Biochemist: What is the target, and where does the binder sit?

Structural biologist: It is a cyclic diguanosine monophosphate-binding protein from Motilimonas. The site spans a helical region and neighbouring strands and loops. All structures and effects here are predictions, with no binding measurements behind them.

Biochemist: The target sequence is: MSESERRKFSRILYQATAHLVAGEQHWSTNLLDLSLKGALVETPTDWPSEAPSSLQLQFKLGDSDIELNLAVAMCHQHKDHLGLKNISTDIETASHLKRLVQLNIGDESLLNREIDELTHHNQS

The starting 88-residue minibinder is: SLEAKITIVLNIIARVYIKKLEQHPDPFIRLGEIPVTDQDIRDALRDLGLSPDASDKFINMLKRIMKVLTSPENEMEFMVFAMKKANQ

Structure prediction before any mutation:
Amino acid sequence: MSESERRKFSRILYQATAHLVAGEQHWSTNLLDLSLKGALVETPTDWPSEAPSSLQLQFKLGDSDIELNLAVAMCHQHKDHLGLKNISTDIETASHLKRLVQLNIGDESLLNREIDELTHHNQS
Amino acid sequence: SLEAKITIVLNIIARVYIKKLEQHPDPFIRLGEIPVTDQDIRDALRDLGLSPDASDKFINMLKRIMKVLTSPENEMEFMVFAMKKANQ
């Protein structure tokens, strides 16, 4: 296996439980990878041969109550995994990410001064 | 407001990684392994309509925050945020 192939599969580090939904049809799976354009999931064991092409992909971030819902289209169907293209993303407020930023700013006066300068230059 | 400024910081950082990921369509293993230069940050500022002339102290602050957001415990959540921003 080439170094390039090992790097591709190494991005499959998040074994998050996920669900695919099409109308009243529901399948359990695992999220293997995320990219800007879509997701890779394990093929559900009961996955039909004539599967819907438009789906909702639902999963939670770790132990959090944050649940994500992506409108996706099936792009590739493989024996072991499905490639899903992102059509649209319905994402929550990003409150946790903002808290991580806030905790790591260090010098709040630097932030205030620099952001004002960066925005005033372009928002005349 | 402080929240608005924090949001701007988060958006700058997301723009950096969106651009890096778009330049390398082959998947990276971890966001934290993607090298980020000062020029990458200045390019992201420009893309967002902000002045690219940020101080070295501000750029270093952004790099420190990037390290936290792209750590193994946070990178999936950050990736979902970046995915949303890329589709706007």
């Amino acid at each position: 296996m080439s170094e390039s192939e090992r790097r591709k599969f190494s991005r499959i580090l998040y074994q998050a439980t996920a669900h695919l939904v099409a109308g009243e049809q529901h399948w359990s799976t695992n999220l293997l990878d995320l990219s800007l354009k879509g997701a890779l999931v394990e093929t559900p064991t009961d996955w039909p041969s004539e599967a819907p092409s438009s789906l909702q992909l639902q999963f939670k971030l770790g132990d959090s109550d944050i649940e994500l819902n992506l409108a996706v289209a099936m792009c590739h169907q493989h024996k072991d995994h499905l490639g899903l293209k992102n059509i649209s993303t319905d994402i929550e407020t990003a409150s946790h990410l903002k808290r991580l930023v806030q905790l790591n700013i260090g010098d709040e006066s630097l932030l205030n001064r620099e952001i004002d300068e960066l925005t005033h230059h372009n928002q005349s | 407001s402080l929240e608005a400024k924090i949001t701007i910081v988060l958006n700058i950082i997301a723009r950096v990684y969106i651009k890096k990921l778009e330049q390398h369509p082959d998947p990276f293993i971890r966001l934290g392994e993607i090298p980020v230069t000062d020029q990458d940050i200045r390019d992201a500022l420009r893309d967002l309509g902000l002045s690219p002339d940020a101080s070295d102290k501000f750029i270093n602050m952004l790099k420190r925050i990037m390290k936290v957001l792209t750590s193994p415990e946070n990178e999936m959540e950050f990736m979902v945020f970046a995915m949303k921003k890329a589709n706007q």

Each round changes the best binder so far, the parent sequence. What do Glu77→Leu and Asn87→Lys do?

Structural biologist: Predicted affinity increases, and both are kept. In the binder's fourth helix, Leu77 gives up a hydrogen bond to target His96 but adds contacts with target Ile66, Leu68 and Thr93. This largely hydrophobic pocket probably suits leucine better than a charge. Lys87 meets target Ile87 and may also contribute.

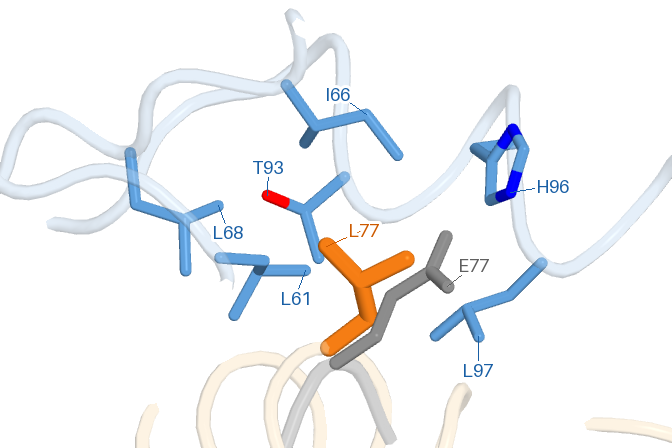
Glu77→Leu near target Leu61, Leu68 and His96, with the old side chain gray, the new one orange and target residues blue. Throughout, dashed lines are the polar contacts of just the one model drawn; only those that persist from model to model count as bonds in the text.

Biochemist: And Phe58→Ser with Phe81→Trp?

Structural biologist: This is a far poorer predicted binder. Binder Phe58, in the third helix, lay against target Glu114, Ile115 and Leu118, and binder Phe81 against target Ala94 and Leu97. The variant cannot be placed reliably, so lost packing from serine or crowding from tryptophan are only guesses.

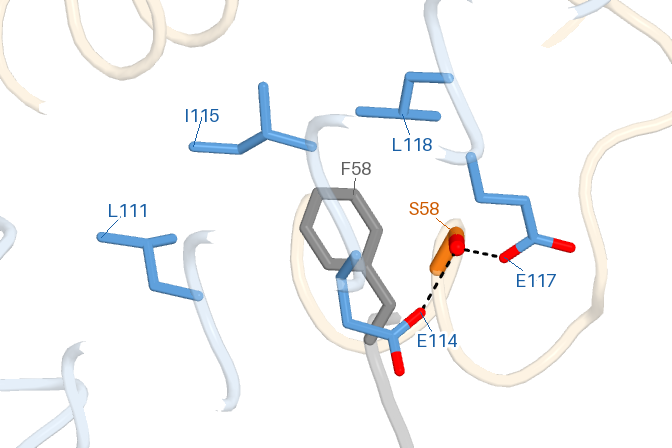
Phe58→Ser near target Glu114, Ile115 and Leu118.

Biochemist: What about Thr7→Asp, Phe78→Leu, Ala82→Leu and Lys84→Glu?

Structural biologist: The design is predicted to bind more tightly, so all four carry forward. Asp7, in the first helix, turns a hydrogen bond with target Lys98 into a salt bridge. Glu84 hydrogen-bonds to the side chain and backbone of target Thr89, where lysine only packed. These polar pairings plausibly help, since the new leucines keep much the same contacts as before.

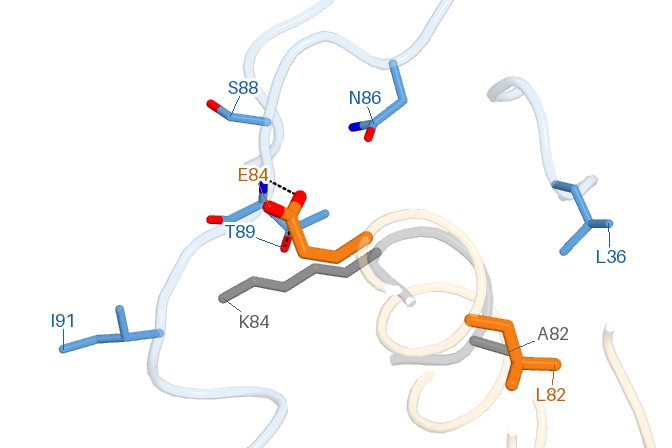
Lys84→Glu and Ala82→Leu near target Thr89 and Leu36.

Biochemist: How do Ile6→Met, Ala54→His, Phe58→Asn and Val80→Trp fare?

Structural biologist: Predicted affinity decreases sharply. Asn58 hydrogen-bonds to target Glu114 but abandons target Ile115 and Leu118. Trp80 leaves valine's place by target Leu68 and Thr93 and reaches toward target Leu34 and Phe59, perhaps too bulky a fit. Met6 loses target Ile105, while His54 gains contact with target Leu118.

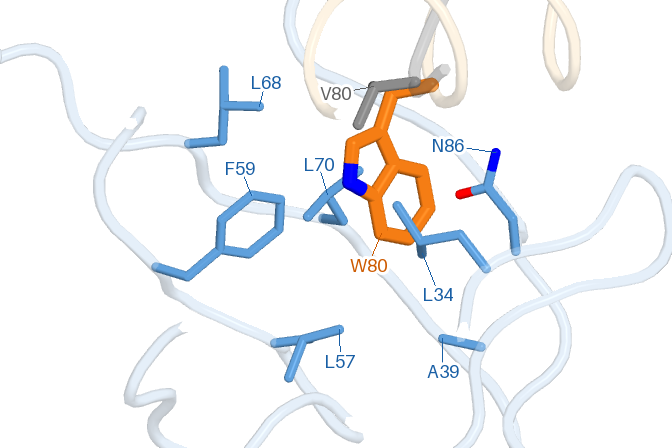
Val80→Trp among target Leu34, Phe59, Leu68 and Leu70.

Biochemist: Take Ile18→Val, Leu21→Glu, Ala54→Ser and Leu77→Asn.

Structural biologist: That variant is predicted to bind much more weakly. Asn77 retains only target Leu61 and Leu97 from leucine's pocket. In the first helix, Val18 hardly reaches target Leu36, and Glu21 sets a charge against it. Poorer hydrophobic matching at both patches is a likely cause; Ser54 stays peripheral.

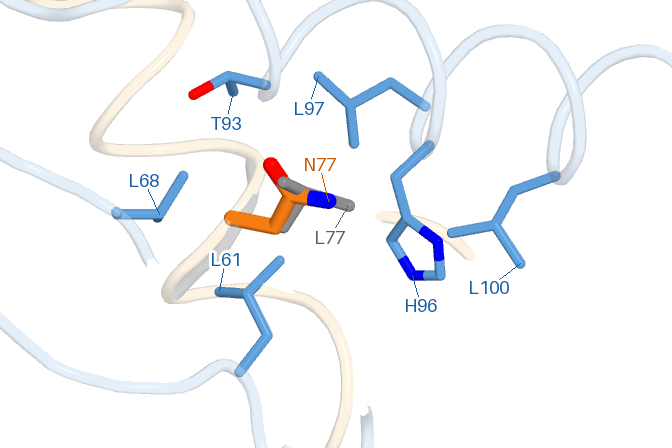
Leu77→Asn near target Leu61, Leu68 and Leu97.

Biochemist: What happens with Leu45→Met and Asp53→Asn?

Structural biologist: Predicted affinity is essentially unchanged, and the parent sequence stays. In the second helix, Met45 rests on target Leu118 as leucine did, one hydrophobic side chain standing in for another. The binder's loop residue Asn53 only grazes that same leucine.

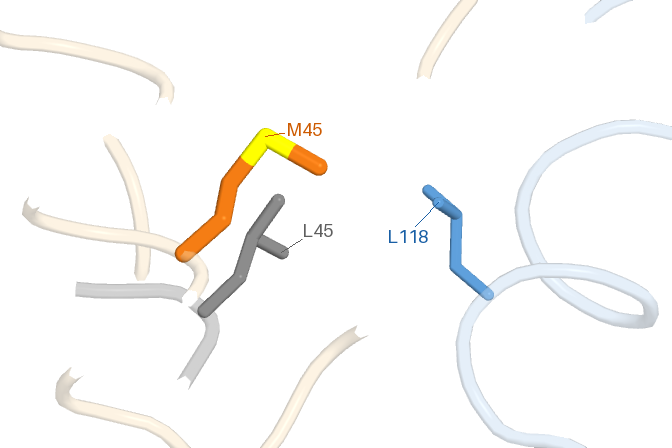
Leu45→Met beside target Leu118.

Biochemist: And Val68→Leu, Met79→Ser, Leu82→Met and Met83→Tyr?

Structural biologist: They make a much poorer predicted binder. Ser79 loses methionine's contacts with target Leu34, Ser35 and Leu36. Tyr83 hydrogen-bonds to the target's Asn86 backbone but leaves target Leu34, Gly38 and Leu70. Flexible methionines probably fit this surface better. The binder's Leu68 stays on target Asn104, and its Met82 meets target Leu36.

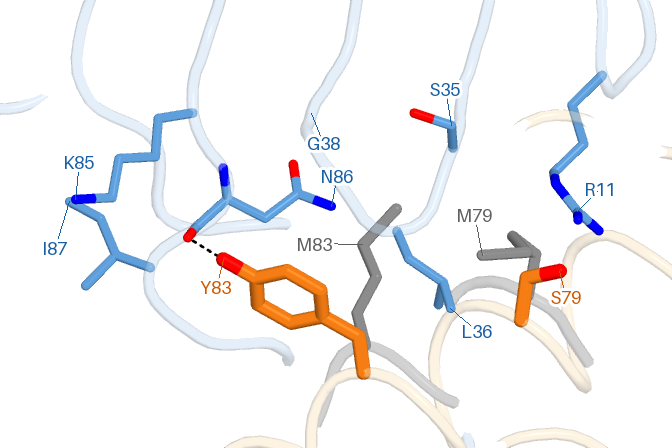
Met83→Tyr and Met79→Ser near target Ser35, Leu36 and Asn86.

Biochemist: What comes of Asp53→Asn, Met61→Phe, Lys63→Phe and Met76→Pro?

Structural biologist: Predicted affinity increases, making this the parent sequence. Binder Phe61, in the third helix, keeps target Ile105 and adds target Leu111, plausibly covering more hydrophobic surface. Pro76 keeps target Tyr14 and Leu61 but loses Ala16 and Leu34, while the binder's Phe28 picks up target Asp33 and Leu34. Asn53 and Phe63 make no lasting contact. No single change can be credited.

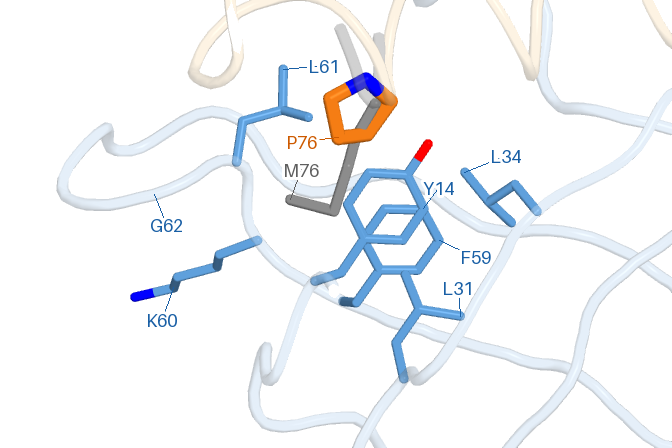
Met76→Pro near target Tyr14, Leu34 and Leu61.

Biochemist: Then Arg30→Ser, Phe61→Met, Pro76→Ile and Lys87→Asn?

Structural biologist: Binding is predicted to be weaker. The binder's loop residue Arg30 formed a salt bridge with target Asp33, hydrogen-bonded to the target's Ile12 backbone and lay on its Tyr14. Serine does none of this, and Met61 loses target Leu111. Those losses apparently outweigh Ile76 reaching target Leu34. Asn87 shifts a hydrogen bond from the target's Ile87 backbone to Asn86.

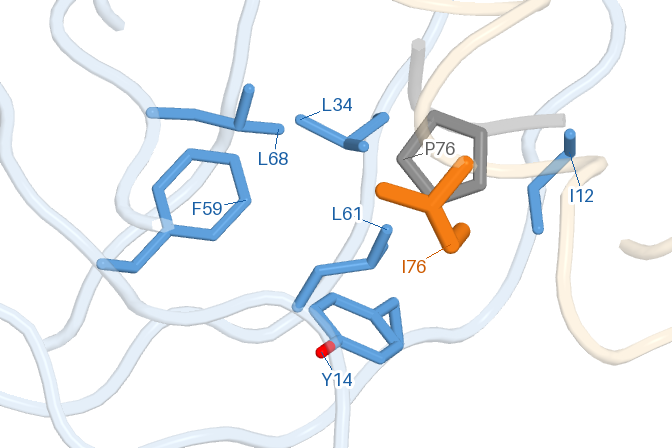
Pro76→Ile near target Tyr14, Leu34 and Leu61.

Biochemist: What do Val9→Phe, Glu75→Asp, Leu82→Gln and Glu84→Ala do?

Structural biologist: Predicted affinity decreases steeply. Ala84 cannot make glutamate's hydrogen bonds to target Thr89, and Asp75 still bonds to target Tyr14 but no longer packs there. Phe9 gains contact with target Val101 and Leu111, yet its bulk may disturb the first helix, as binder Leu2 and Lys5 lose contacts. Gln82 remains marginal.

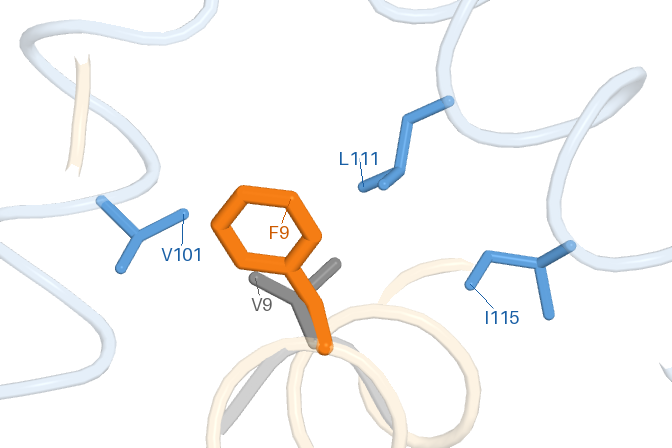
Val9→Phe near target Val101, Leu111 and Ile115.

Biochemist: How about Ile18→Trp, Pro27→Ser, Phe28→Lys and Glu73→Met?

Structural biologist: The result is a poorer predicted binder. Phe28 lay across target Arg11, Asp33, Leu34, Ser35 and Leu40, whereas lysine meets only target Leu13. The loop seems to shift, with Ser27 forming a backbone hydrogen bond to target Arg11, which probably cannot replace the ring's packing. Trp18 scarcely contacts target Leu36, and Met73 stays peripheral.

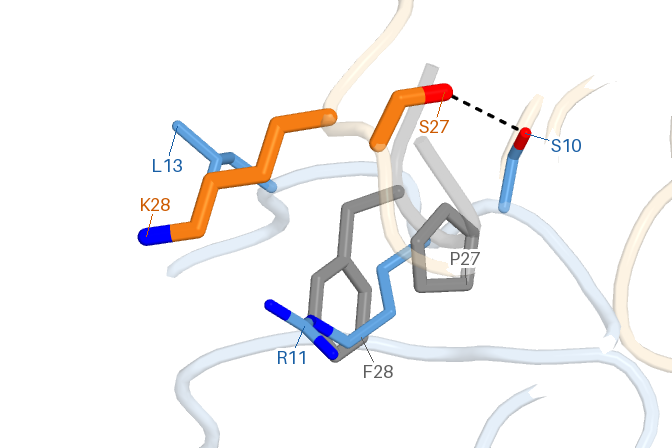
Phe28→Lys and Pro27→Ser near target Ser10, Arg11 and Leu13, with the old binder laid onto the new pose.

Biochemist: And Phe61→Ala with Leu77→Glu?

Structural biologist: This pair is predicted to bind more weakly. Ala61 is too short to pack on target Ile105 and Leu111. Glu77 regains its hydrogen bond to target His96 but loses target Leu68 and Thr93. That fits a preference for leucine here, though alanine may share the cost.

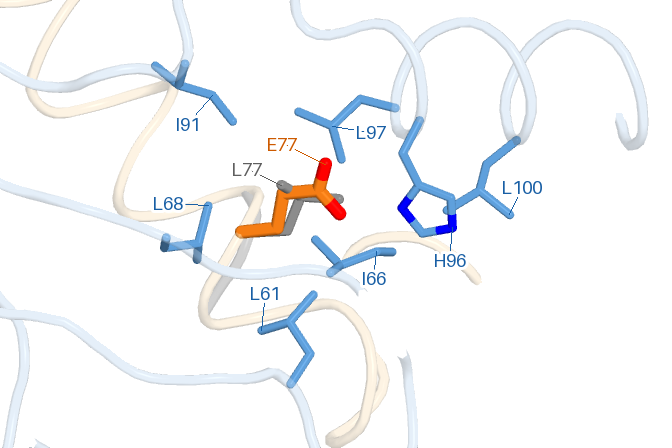
Leu77→Glu near target Leu68, His96 and Leu97.

Biochemist: What follows from Arg64→Leu, Val80→Ile, Phe81→Gln and Met83→Phe?

Structural biologist: Predicted affinity decreases greatly. Leu64 cannot make arginine's hydrogen bonds to the target backbone at Asn104 and Ile105. Phe83, like tyrosine earlier, leaves methionine's niche by target Leu34 and Leu70, suggesting that rings fit badly. Ile80 loses target Thr93, and Gln81 puts a polar group against target Ala94 and Leu97.

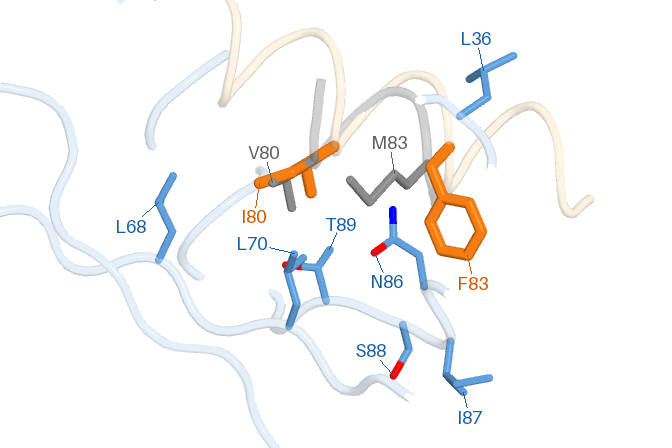
Val80→Ile and Met83→Phe near target Leu68, Leu70 and Asn86.

Biochemist: Consider Ile12→Thr and Ile65→Gln.

Structural biologist: The predicted binding is far weaker. Gln65 adds a hydrogen bond to the target's Asn104 backbone, but binder Arg64 loses its bonds there and to target Ile105. Thr12 gives up only a faint contact with target Leu118. These contacts hardly explain so large a drop; the isoleucines may support the binder's own fold.

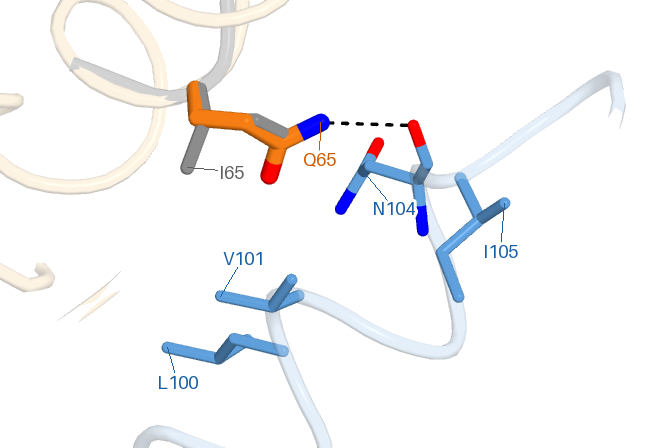
Ile65→Gln near target Asn104 and Ile105.

Biochemist: What about Leu2→Phe, Arg30→Val, Gly49→Met and Val68→Phe?

Structural biologist: Together they give a poorer predicted binder. Val30 loses arginine's contacts, and Met49 loses a backbone hydrogen bond to target His121. Phe2 trades target Gln102 for Leu111 and Asn112, and Phe68 adds target Leu100, but the extra packing apparently fails to compensate.

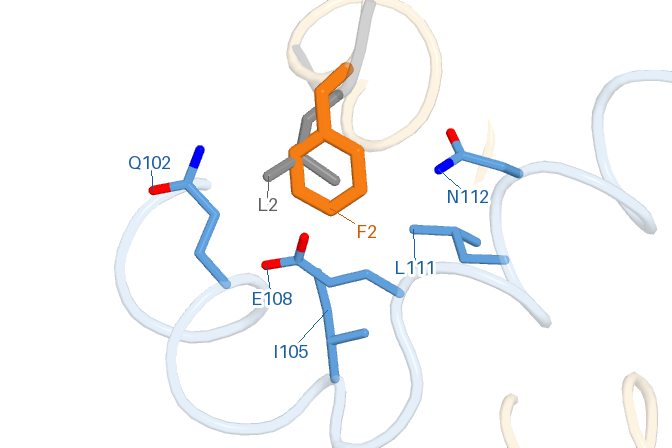
Leu2→Phe near target Gln102, Ile105 and Leu111.

Biochemist: And Leu2→Ile, Arg30→Ile, Leu45→Lys and Glu84→Asp?

Structural biologist: Predicted affinity decreases. Ile30 makes no lasting contact, Ile2 loses target Gln102, and Lys45 brings a charge to target Leu118. The shorter Asp84 still hydrogen-bonds to target Thr89's side chain but misses its backbone. Every replacement of binder Arg30 accompanies a decline, though always alongside other changes.

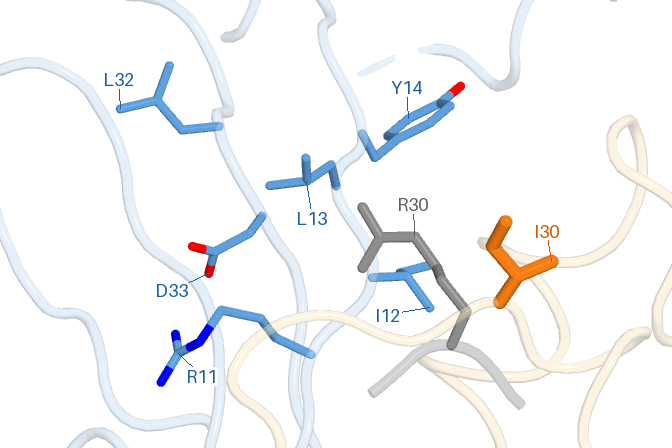
Arg30→Ile near target Ile12, Tyr14 and Asp33.

Biochemist: Which design is best overall?

Structural biologist: The parent sequence from round eight, combining the changes of rounds one, three and eight. It is a far better predicted binder than the start, with a confidently modelled interface.

Its sequence is: SLEAKIDIVLNIIARVYIKKLEQHPDPFIRLGEIPVTDQDIRDALRDLGLSPNASDKFINFLFRIMKVLTSPENEPLLMVFLMEKAKQ

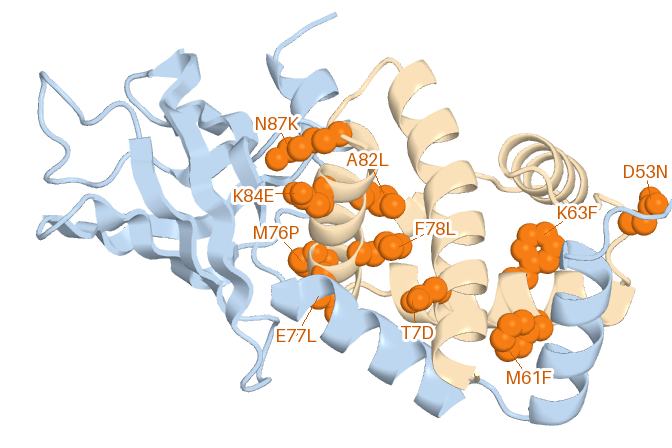
The final complex, target pale blue and binder pale orange, with side chains that differ from the start as orange spheres.

Biochemist: What does this target want from a binder?

Structural biologist: The predictions favor fitted hydrophobic side chains, although grouped changes leave individual roles uncertain. On the binder's fourth helix, that means Leu77 by target Leu68 and Leu97, compact Val80, aromatic Phe81, and flexible Met79 and Met83 by target Leu34. Binder Phe58 and Phe61 cover the target's hydrophobic residues from Ile105 to Leu118, Ile6 meets target Val101, and Phe28 covers the stretch around target Leu34.

They also favor polar partners with the right reach: binder Asp7 for target Lys98, Arg30 for target Asp33, Arg64 for the target's Asn104 and Ile105 backbone, and Glu84 for target Thr89. They argue against small or polar replacements at binder positions 58, 61, 77 and 79, rings at 80 and 83, and trading hydrophobic packing for a lone hydrogen bond.